# Swaps in a minibinder against a FabA-like domain protein

The target was a FabA-like domain protein from Bacteroidales, with this sequence: MELKNNLYTIVSKEGVGLMVSYTIKLIPSCAIYQAHFPGEPITPGVCIVQMAKELIEELLTEQTAVAHHLEITKVKNVKFLSIISPKEHQQITYQIKKLEQSEAEKTIEAQVVVLSEEKPMAKISLIMHVG

The starting binder had this sequence: MILDFFIKVLYVVYKKTGIKFPYSEPNSENFEKFIELYIKVLKENSKELYEEFVKLAEEDKELLEIFFLLFSGGDVDDVDLPKFKFKR

Here is the predicted structure of the unmutated complex.
Amino acid sequence: MELKNNLYTIVSKEGVGLMVSYTIKLIPSCAIYQAHFPGEPITPGVCIVQMAKELIEELLTEQTAVAHHLEITKVKNVKFLSIISPKEHQQITYQIKKLEQSEAEKTIEAQVVVLSEEKPMAKISLIMHVG
Amino acid sequence: MILDFFIKVLYVVYKKTGIKFPYSEPNSENFEKFIELYIKVLKENSKELYEEFVKLAEEDKELLEIFFLLFSGGDVDDVDLPKFKFKR
């Protein structure tokens, strides 16, 4: 399931090259929030990680004008620092701190910090395969 | 889609038991109890989810544990995910 335009929409992108930050808006009416959990919507940790992958796909697609598909093959580290709820955090920011490609191995290493009003909400470090 | 599957499983179990992640903290001492509870609830409420959950628990218990950690907000370190695909 693709989360873009279902769980979130992109509001803005700031920065240059690969060192960018995406501000996204969470969609409270998303079926995921109706299920997780009624009356108390909480963004699932797997969705927080998948949004990072989707935003990196968006960035690479914009820079190359070629659609990119990435598969997460390794979670080097993920820390969930605070609960993200669309009731309290309608907009969050994904700051790309590191994005290193290996053309030989067809891999991307990414480090992302997720923020709500400058408060760190999660820290994500991933290895992805370029499909 | 593995994400859709787990969202449905969590919803069914929540409706019947009130258990929510990340407010419920699975760990090594209670992980088996969570799996057993989920199996019991799913068996009584959705044959389709039950069959897929039991199959996953028998074939790839490690993936199931990773999902519980991710949903519960637990820290994840150095985990390979050849079977874990967010977009498939």

All structures and binding outcomes here are computational estimates, and none has been measured.

1. With Y11H/D78Y, the binder was predicted to bind worse than its parent, the best design so far. Y11, in the binder's first helix, had rested against target A35 and P38. D78, in the binder's strand, had formed a salt bridge with target K74 and backbone hydrogen bonds with V75 and K76. The candidate could not be placed reliably, and the loss could not be assigned to either swap.

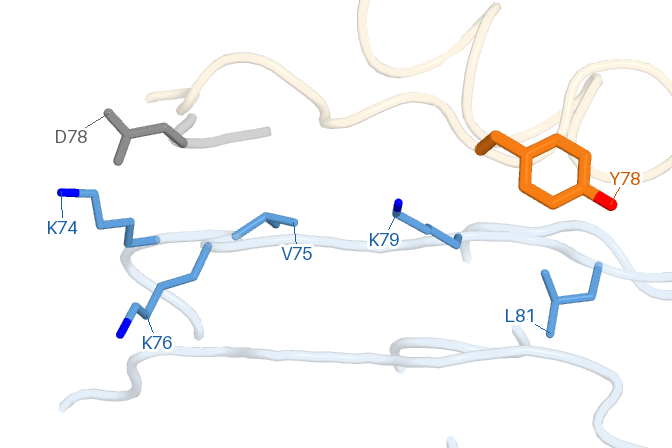
D78Y laid onto the parent's pose near target K74, V75 and K76, with the old side chain gray, the new one orange and the target's residues blue. Throughout, dashed lines are the polar contacts of just the one model drawn; the description keeps to bonds found in a majority of the models.

2. The predicted effect of L70F on binding was detrimental. L70, in the binder's fourth helix, had nestled against the hydrophobic target residues V46 and F80. No dependable pose emerged with phenylalanine. The swap preserved hydrophobicity, so the larger, rigid ring may have been a poor fit.

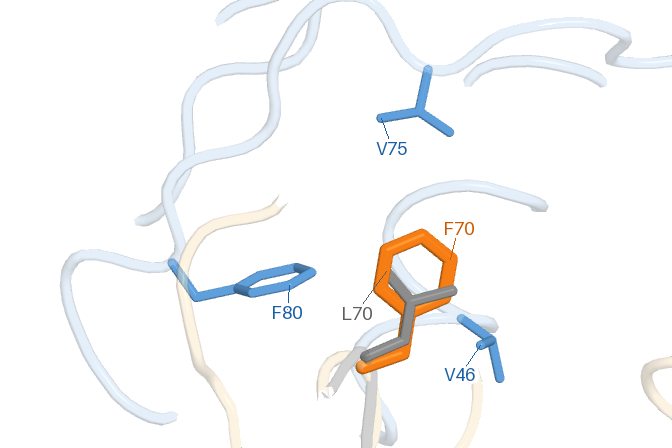
L70F with target V46, V75 and F80.

3. K85N yielded a binder predicted to be equivalent to the parent. K85, in the binder's tail, had touched target E71, whereas asparagine found no lasting partner. Elsewhere, binder L10 met target P44, and binder L70 gained a backbone hydrogen bond with target V46. The lysine appeared dispensable, but without a gain the starting design remained the parent.

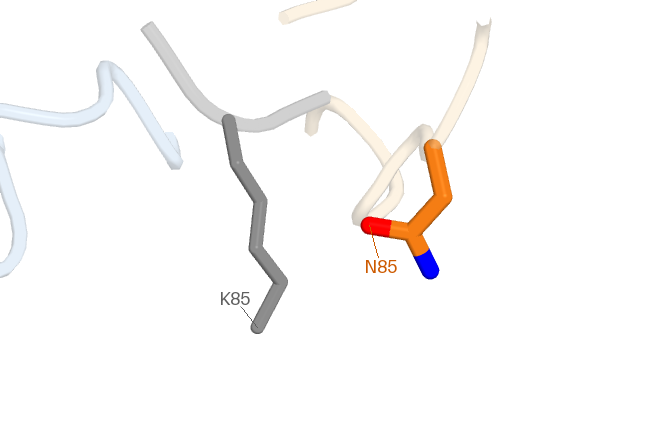
K85N with the old binder laid onto the new pose, and no target residue close enough to draw.

4. If K20P was made, the binder was expected to bind worse. K20, in a loop after the first helix, had lain against target F37 and formed a salt bridge with E40. The candidate's position on the target was uncertain. Proline removes the charge and constrains the backbone, and either could have mattered.

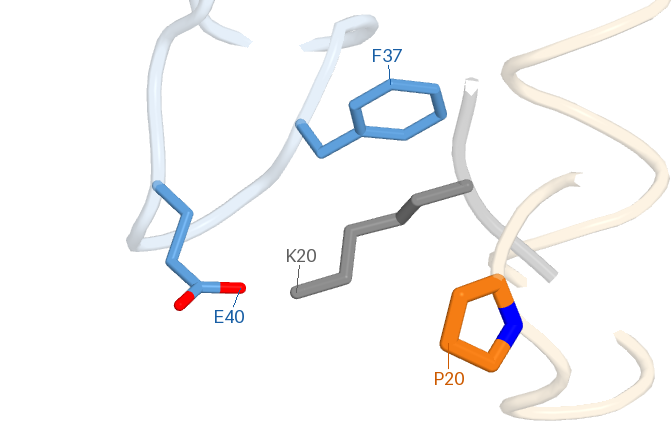
K20P laid onto the parent's pose beside target F37 and E40.

5. The computed effect of K20L/V76Y was strongly detrimental. Leucine could not replace the salt bridge from binder K20 to target E40. V76, in the binder's strand, had touched target V75 and made a backbone hydrogen bond with V78. Tyrosine may have crowded that pairing, but there was no reliable pose, and the two swaps could not be separated.

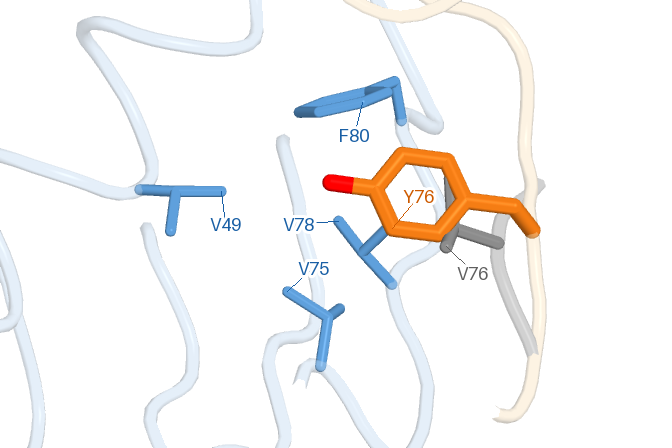
V76Y with target V49, V75, V78 and F80.

6. V76T, applied to the parent, yielded a looser binder in the prediction. Threonine has nearly the shape of valine but trades a methyl for a hydroxyl, and the candidate had no trustworthy pose. Together with the previous candidate, this suggested that the site beside target V75 preferred a side chain both compact and nonpolar.

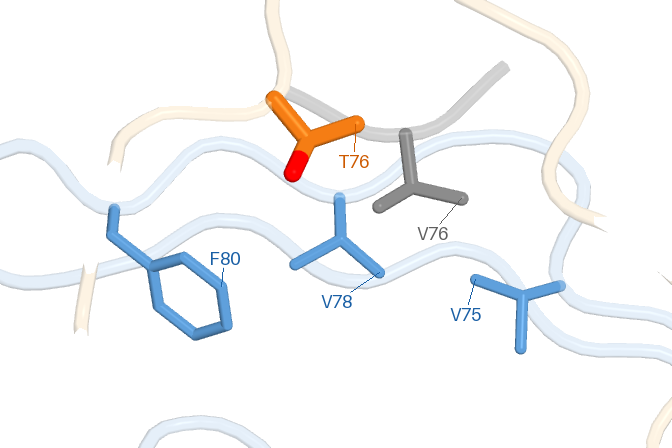
V76T with target V75, V78 and F80.

7. With Y14S, the binder was predicted to bind better. Y14, in the first helix, had leaned on target F37 and P38, whereas serine lay against A31 and I32 and hydrogen-bonded to H36. Binder I7 reached target V46 and C47. Binder D4 left target M1 for a salt bridge with K53, and binder F71 lost touch with target V46. Removing the large ring probably let the helix settle differently. This candidate became the parent.

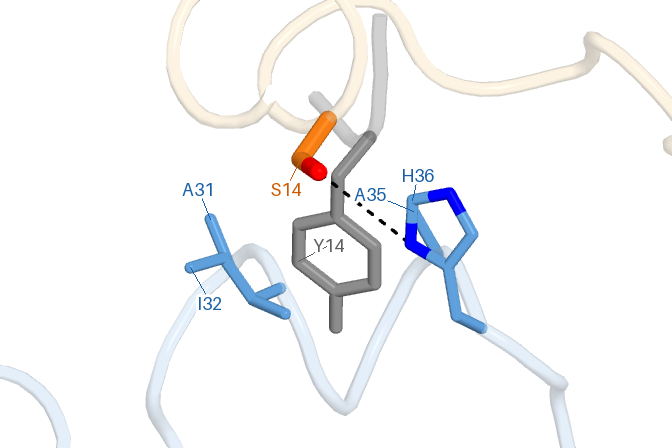
Y14S with the old binder laid onto the new pose, near target A31, I32, A35 and H36.

8. The modelled effect of L10Y was strongly detrimental. L10, also in the first helix, had fitted against target I32 and P44. Tyrosine instead touched and hydrogen-bonded to target H36. Binder Y11, S14 and K20 found new contacts, but binder L3 lost target Q50 and binder D4 lost its salt bridge to K53. The larger side chain seemed to displace the helix, at a cost that a new hydrogen bond did not repay.

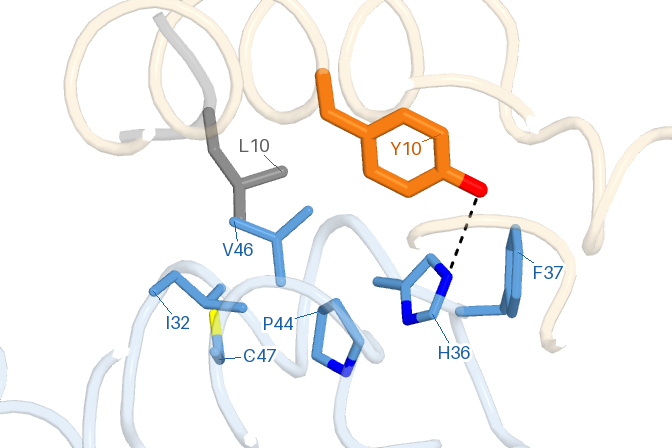
L10Y with target I32, H36 and P44.

9. L3F yielded a binder predicted to be tighter. Near the start of the first helix, L3 had touched target V46 and Q50. Phenylalanine kept V46 and reached V49 and I72, so its ring plausibly filled a hydrophobic patch that leucine only partly covered. Binder F6 also met target V46, while binder Y11 lost target N6. The new parent carried Y14S/L3F.

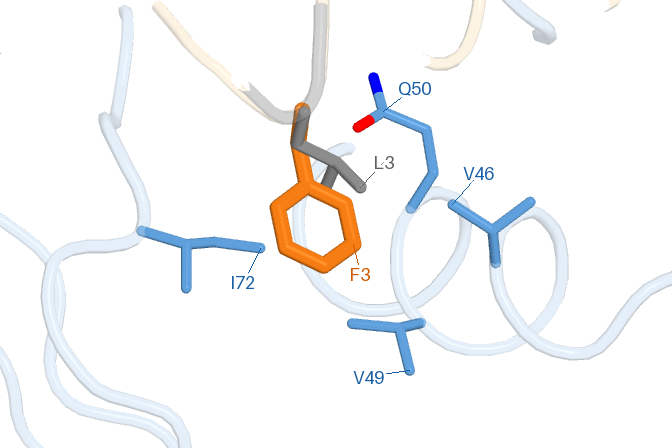
L3F with target V46, V49, Q50 and I72.

10. If F3R/D77K was made, the binder was expected to bind far worse. F3 had sat among target V46, V49 and I72, and D77, in the strand, had hydrogen-bonded to target N77. No reliable complex emerged. Arginine would be ill suited to that nonpolar patch, and lysine might be repelled by target K76 nearby, but neither swap was tested alone.

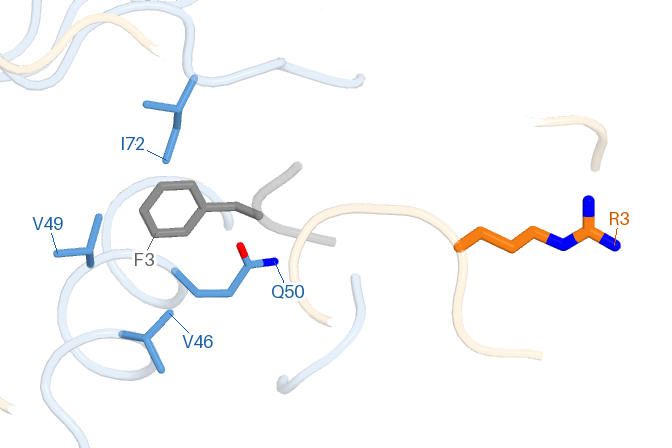
F3R laid onto the parent's pose among target V46, V49, Q50 and I72.

11. The predicted effect of S14F/F71N was detrimental. Binder S14 had touched target A31 and I32, and phenylalanine kept only I32. F71, in the fourth helix, had rested on target H36, whereas asparagine only grazed P44, G45 and V46. Despite new contacts from binder I7 and Y11, binder L10 lost target I32 and binder F21 lost A35 and H36. Restoring a ring at position 14 may have undone the fit gained with serine, although F71N could also have contributed.

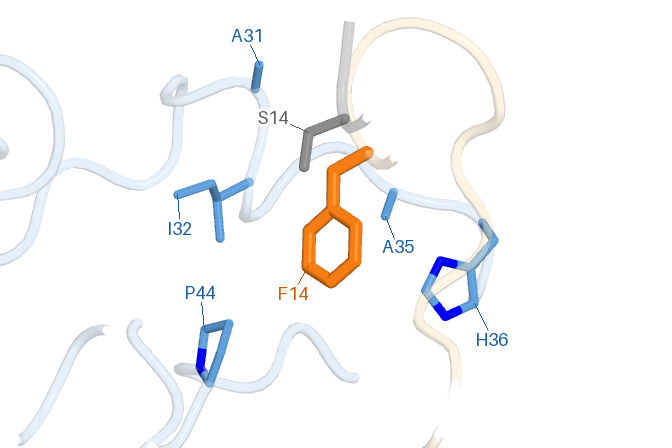
S14F with target A31, I32, A35 and H36.

12. D77E yielded a binder modelled as equivalent to the parent and was not kept. The longer glutamate gave up the hydrogen bond to target N77 and only brushed V75, K76 and N77. Binder D75 also lost a salt bridge with target K79. Neither polar contact appeared essential, perhaps because water competes well for such partners.

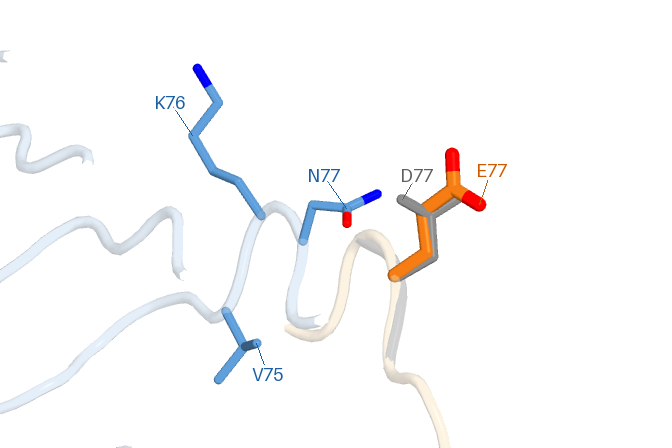
D77E with target V75, K76 and N77.

13. With Y11F, the binder was expected to bind about equally well, and the parent stayed. Binder Y11 had hydrogen-bonded to the backbone of target E2 and touched L3 and I32. Phenylalanine lost that bond, kept both nonpolar contacts and added target N6 and C30. Binder D4 gained target E2, while binder F6 lost target V46 and binder D75 lost its bridge to K79. The hydroxyl seemed unnecessary when the ring remained.

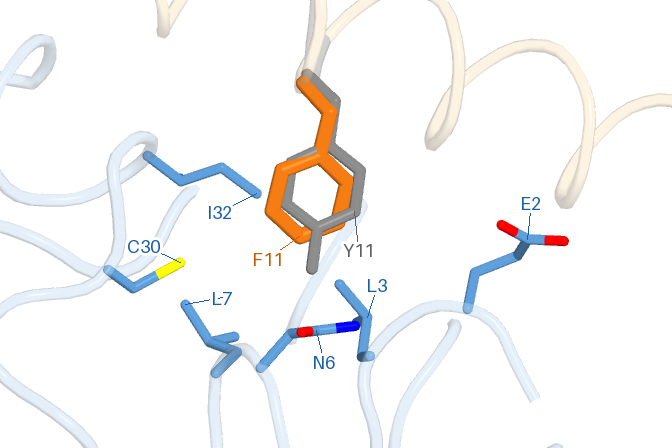
Y11F with target E2, L3, N6, C30 and I32.

14. The computed effect of M1G/P82T was favorable. At the binder's N-terminus, methionine had lain against target H69 and E71, which glycine scarcely reached. Just after the binder's strand, proline had only skimmed target E71, whereas threonine settled against target T73. Binder D4 also met target E2. Threonine suits an extended backbone and may have prolonged the strand's fit, but neither swap was isolated. Both passed into the new parent.

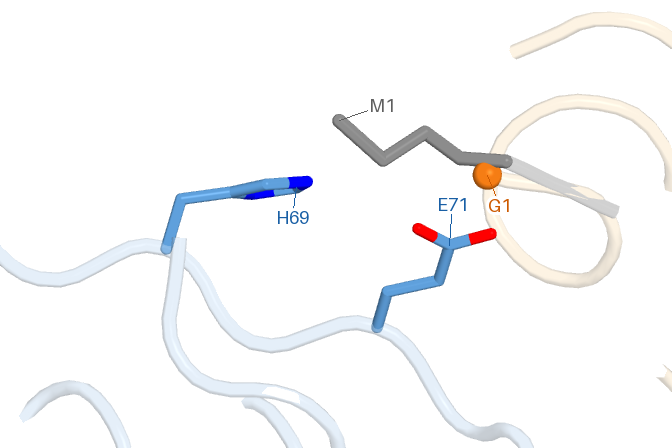
M1G with target H69 and E71.

15. L81H yielded a looser binder in the prediction. L81, just beyond the strand, had lain against target I72 and T73 and made a backbone hydrogen bond with T73. Histidine held no consistent contact. Binder D78 lost its backbone bond to target V75, although binder V76 gained a bond to target N77. The leucine probably anchored this end of the strand in a way that a polar ring could not.

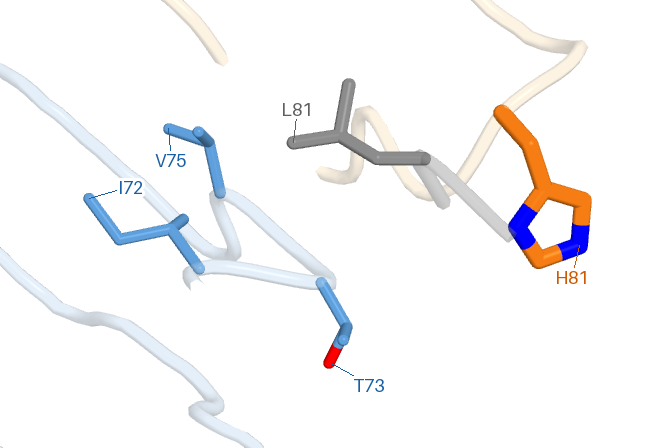
L81H with target I72, T73 and V75.

16. If I7V was made, the binder was predicted to bind about equally well, so the parent stayed. I7, in the first helix, had touched target E2, L3, V46, C47 and Q50. The shorter valine no longer reached V46 or C47, while binder K8 gained a salt bridge with target E2. Either the lost contacts mattered little or the new bridge offset them.

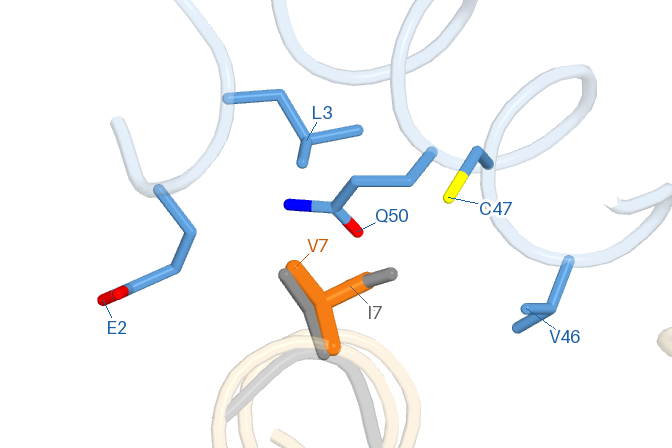
I7V with target E2, L3, V46, C47 and Q50.

17. The modelled effect of F71A/D78N was neutral, and neither swap was kept. Binder F71 had covered target H36 and P44, whereas alanine made only slight contact with P44, G45 and V46. At binder position 78, asparagine replaced the salt bridge to target K74 with a hydrogen bond and preserved the backbone bonds to V75 and K76. Binder Y11 gained target C30. The strand's backbone pairing appeared more important than this charge.

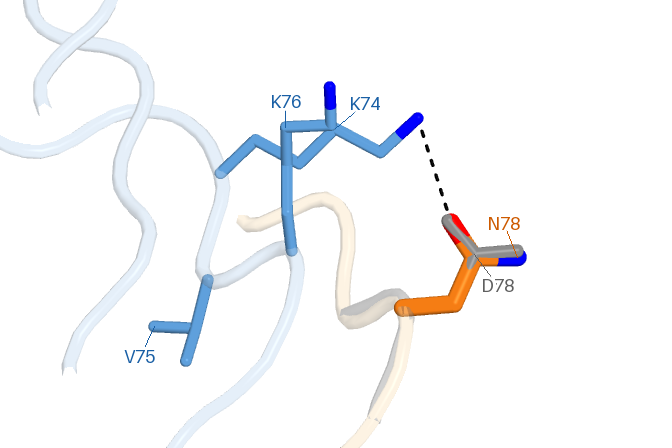
D78N with target K74, V75 and K76.

18. F71A alone yielded a binder predicted to match the parent, which again stayed. The ring's contacts with target H36 and P44 gave way to glancing ones, and binder K8 formed a salt bridge with target E2. The ring thus seemed dispensable, and the previous result implied that D78N cost little. It also cast more suspicion on S14F in candidate 11, although asparagine at position 71 need not behave like alanine.

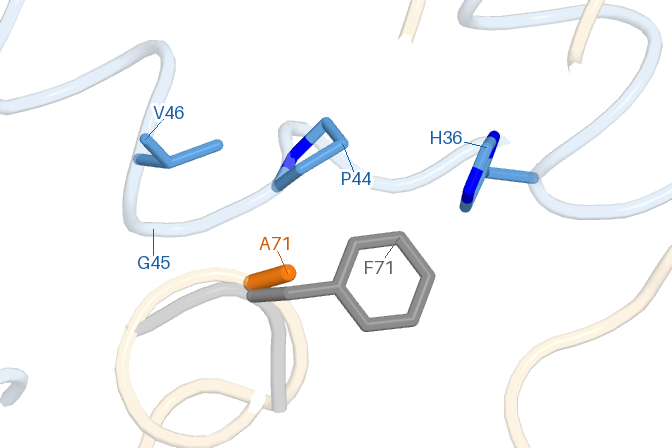
F71A with target H36, P44, G45 and V46.

19. With L70I, the binder was expected to bind about equally well, and the swap was not kept. Isoleucine retained contact with target V46 and F80 and touched G45, but lost leucine's backbone hydrogen bonds to G45 and V46. Binder F71 picked up a backbone bond to target G45 and contact with V46, and binder V76 bonded to target N77. Unlike phenylalanine earlier, an aliphatic side chain of the same size was tolerated.

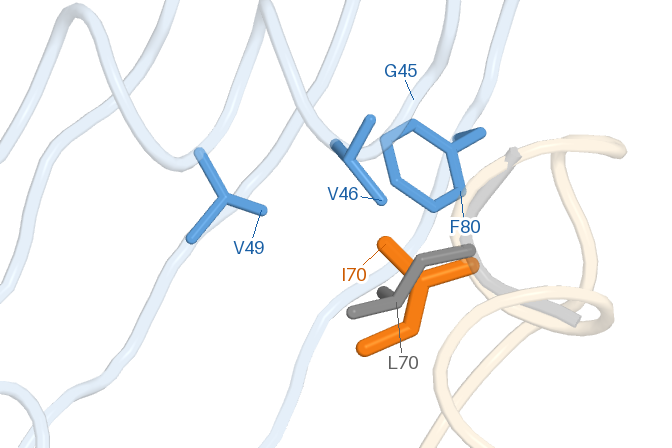
L70I with target G45, V46, V49 and F80.

The best design was candidate 14, carrying M1G/L3F/Y14S/P82T. It had a confidently modelled interface and was predicted to bind far better than the start.

Its sequence was: GIFDFFIKVLYVVSKKTGIKFPYSEPNSENFEKFIELYIKVLKENSKELYEEFVKLAEEDKELLEIFFLLFSGGDVDDVDLTKFKFKR

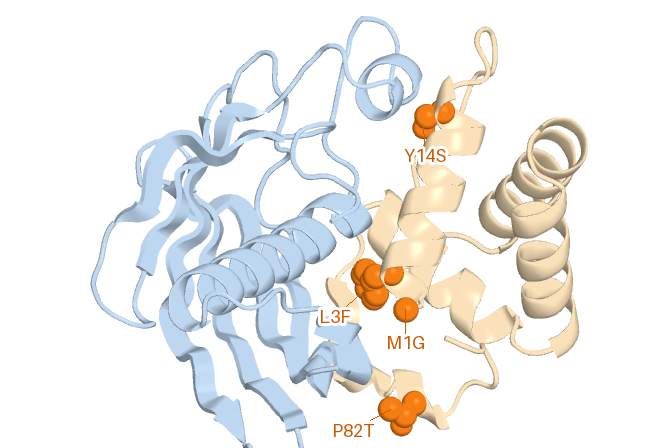
The final complex, with the target pale blue, the binder pale orange and the side chains that differ from the start as orange spheres.

The predictions favored a first helix fitted closely to the target's nonpolar surface. That meant phenylalanine at binder position 3 against target V46, V49, I72 and V75, leucine at 10 against I32 and P44, and a small serine at 14 beside A31 and I32. Position 11 accepted tyrosine or phenylalanine, and position 7 isoleucine or valine. In the fourth helix, position 70 suited leucine or isoleucine against target V46 and F80.

They also favored a binder strand paired by its backbone with the target's strand from T73 to V78, supported by the nonpolar binder residues V76 and L81. Glycine at 1 and threonine at 82 helped as a pair. The ring of binder F71, the charge of D78 and the side-chain contacts of D77 and K85 appeared less important.

The swaps to avoid, by these predictions, were large rings at binder positions 10, 70 and probably 14, threonine at 76, histidine at 81 and, at least in the starting pose, proline at 20. Arginine at 3, histidine at 11, leucine at 20, asparagine at 71, tyrosine at 76 or 78 and lysine at 77 fared poorly only in combinations, so their individual costs remained uncertain.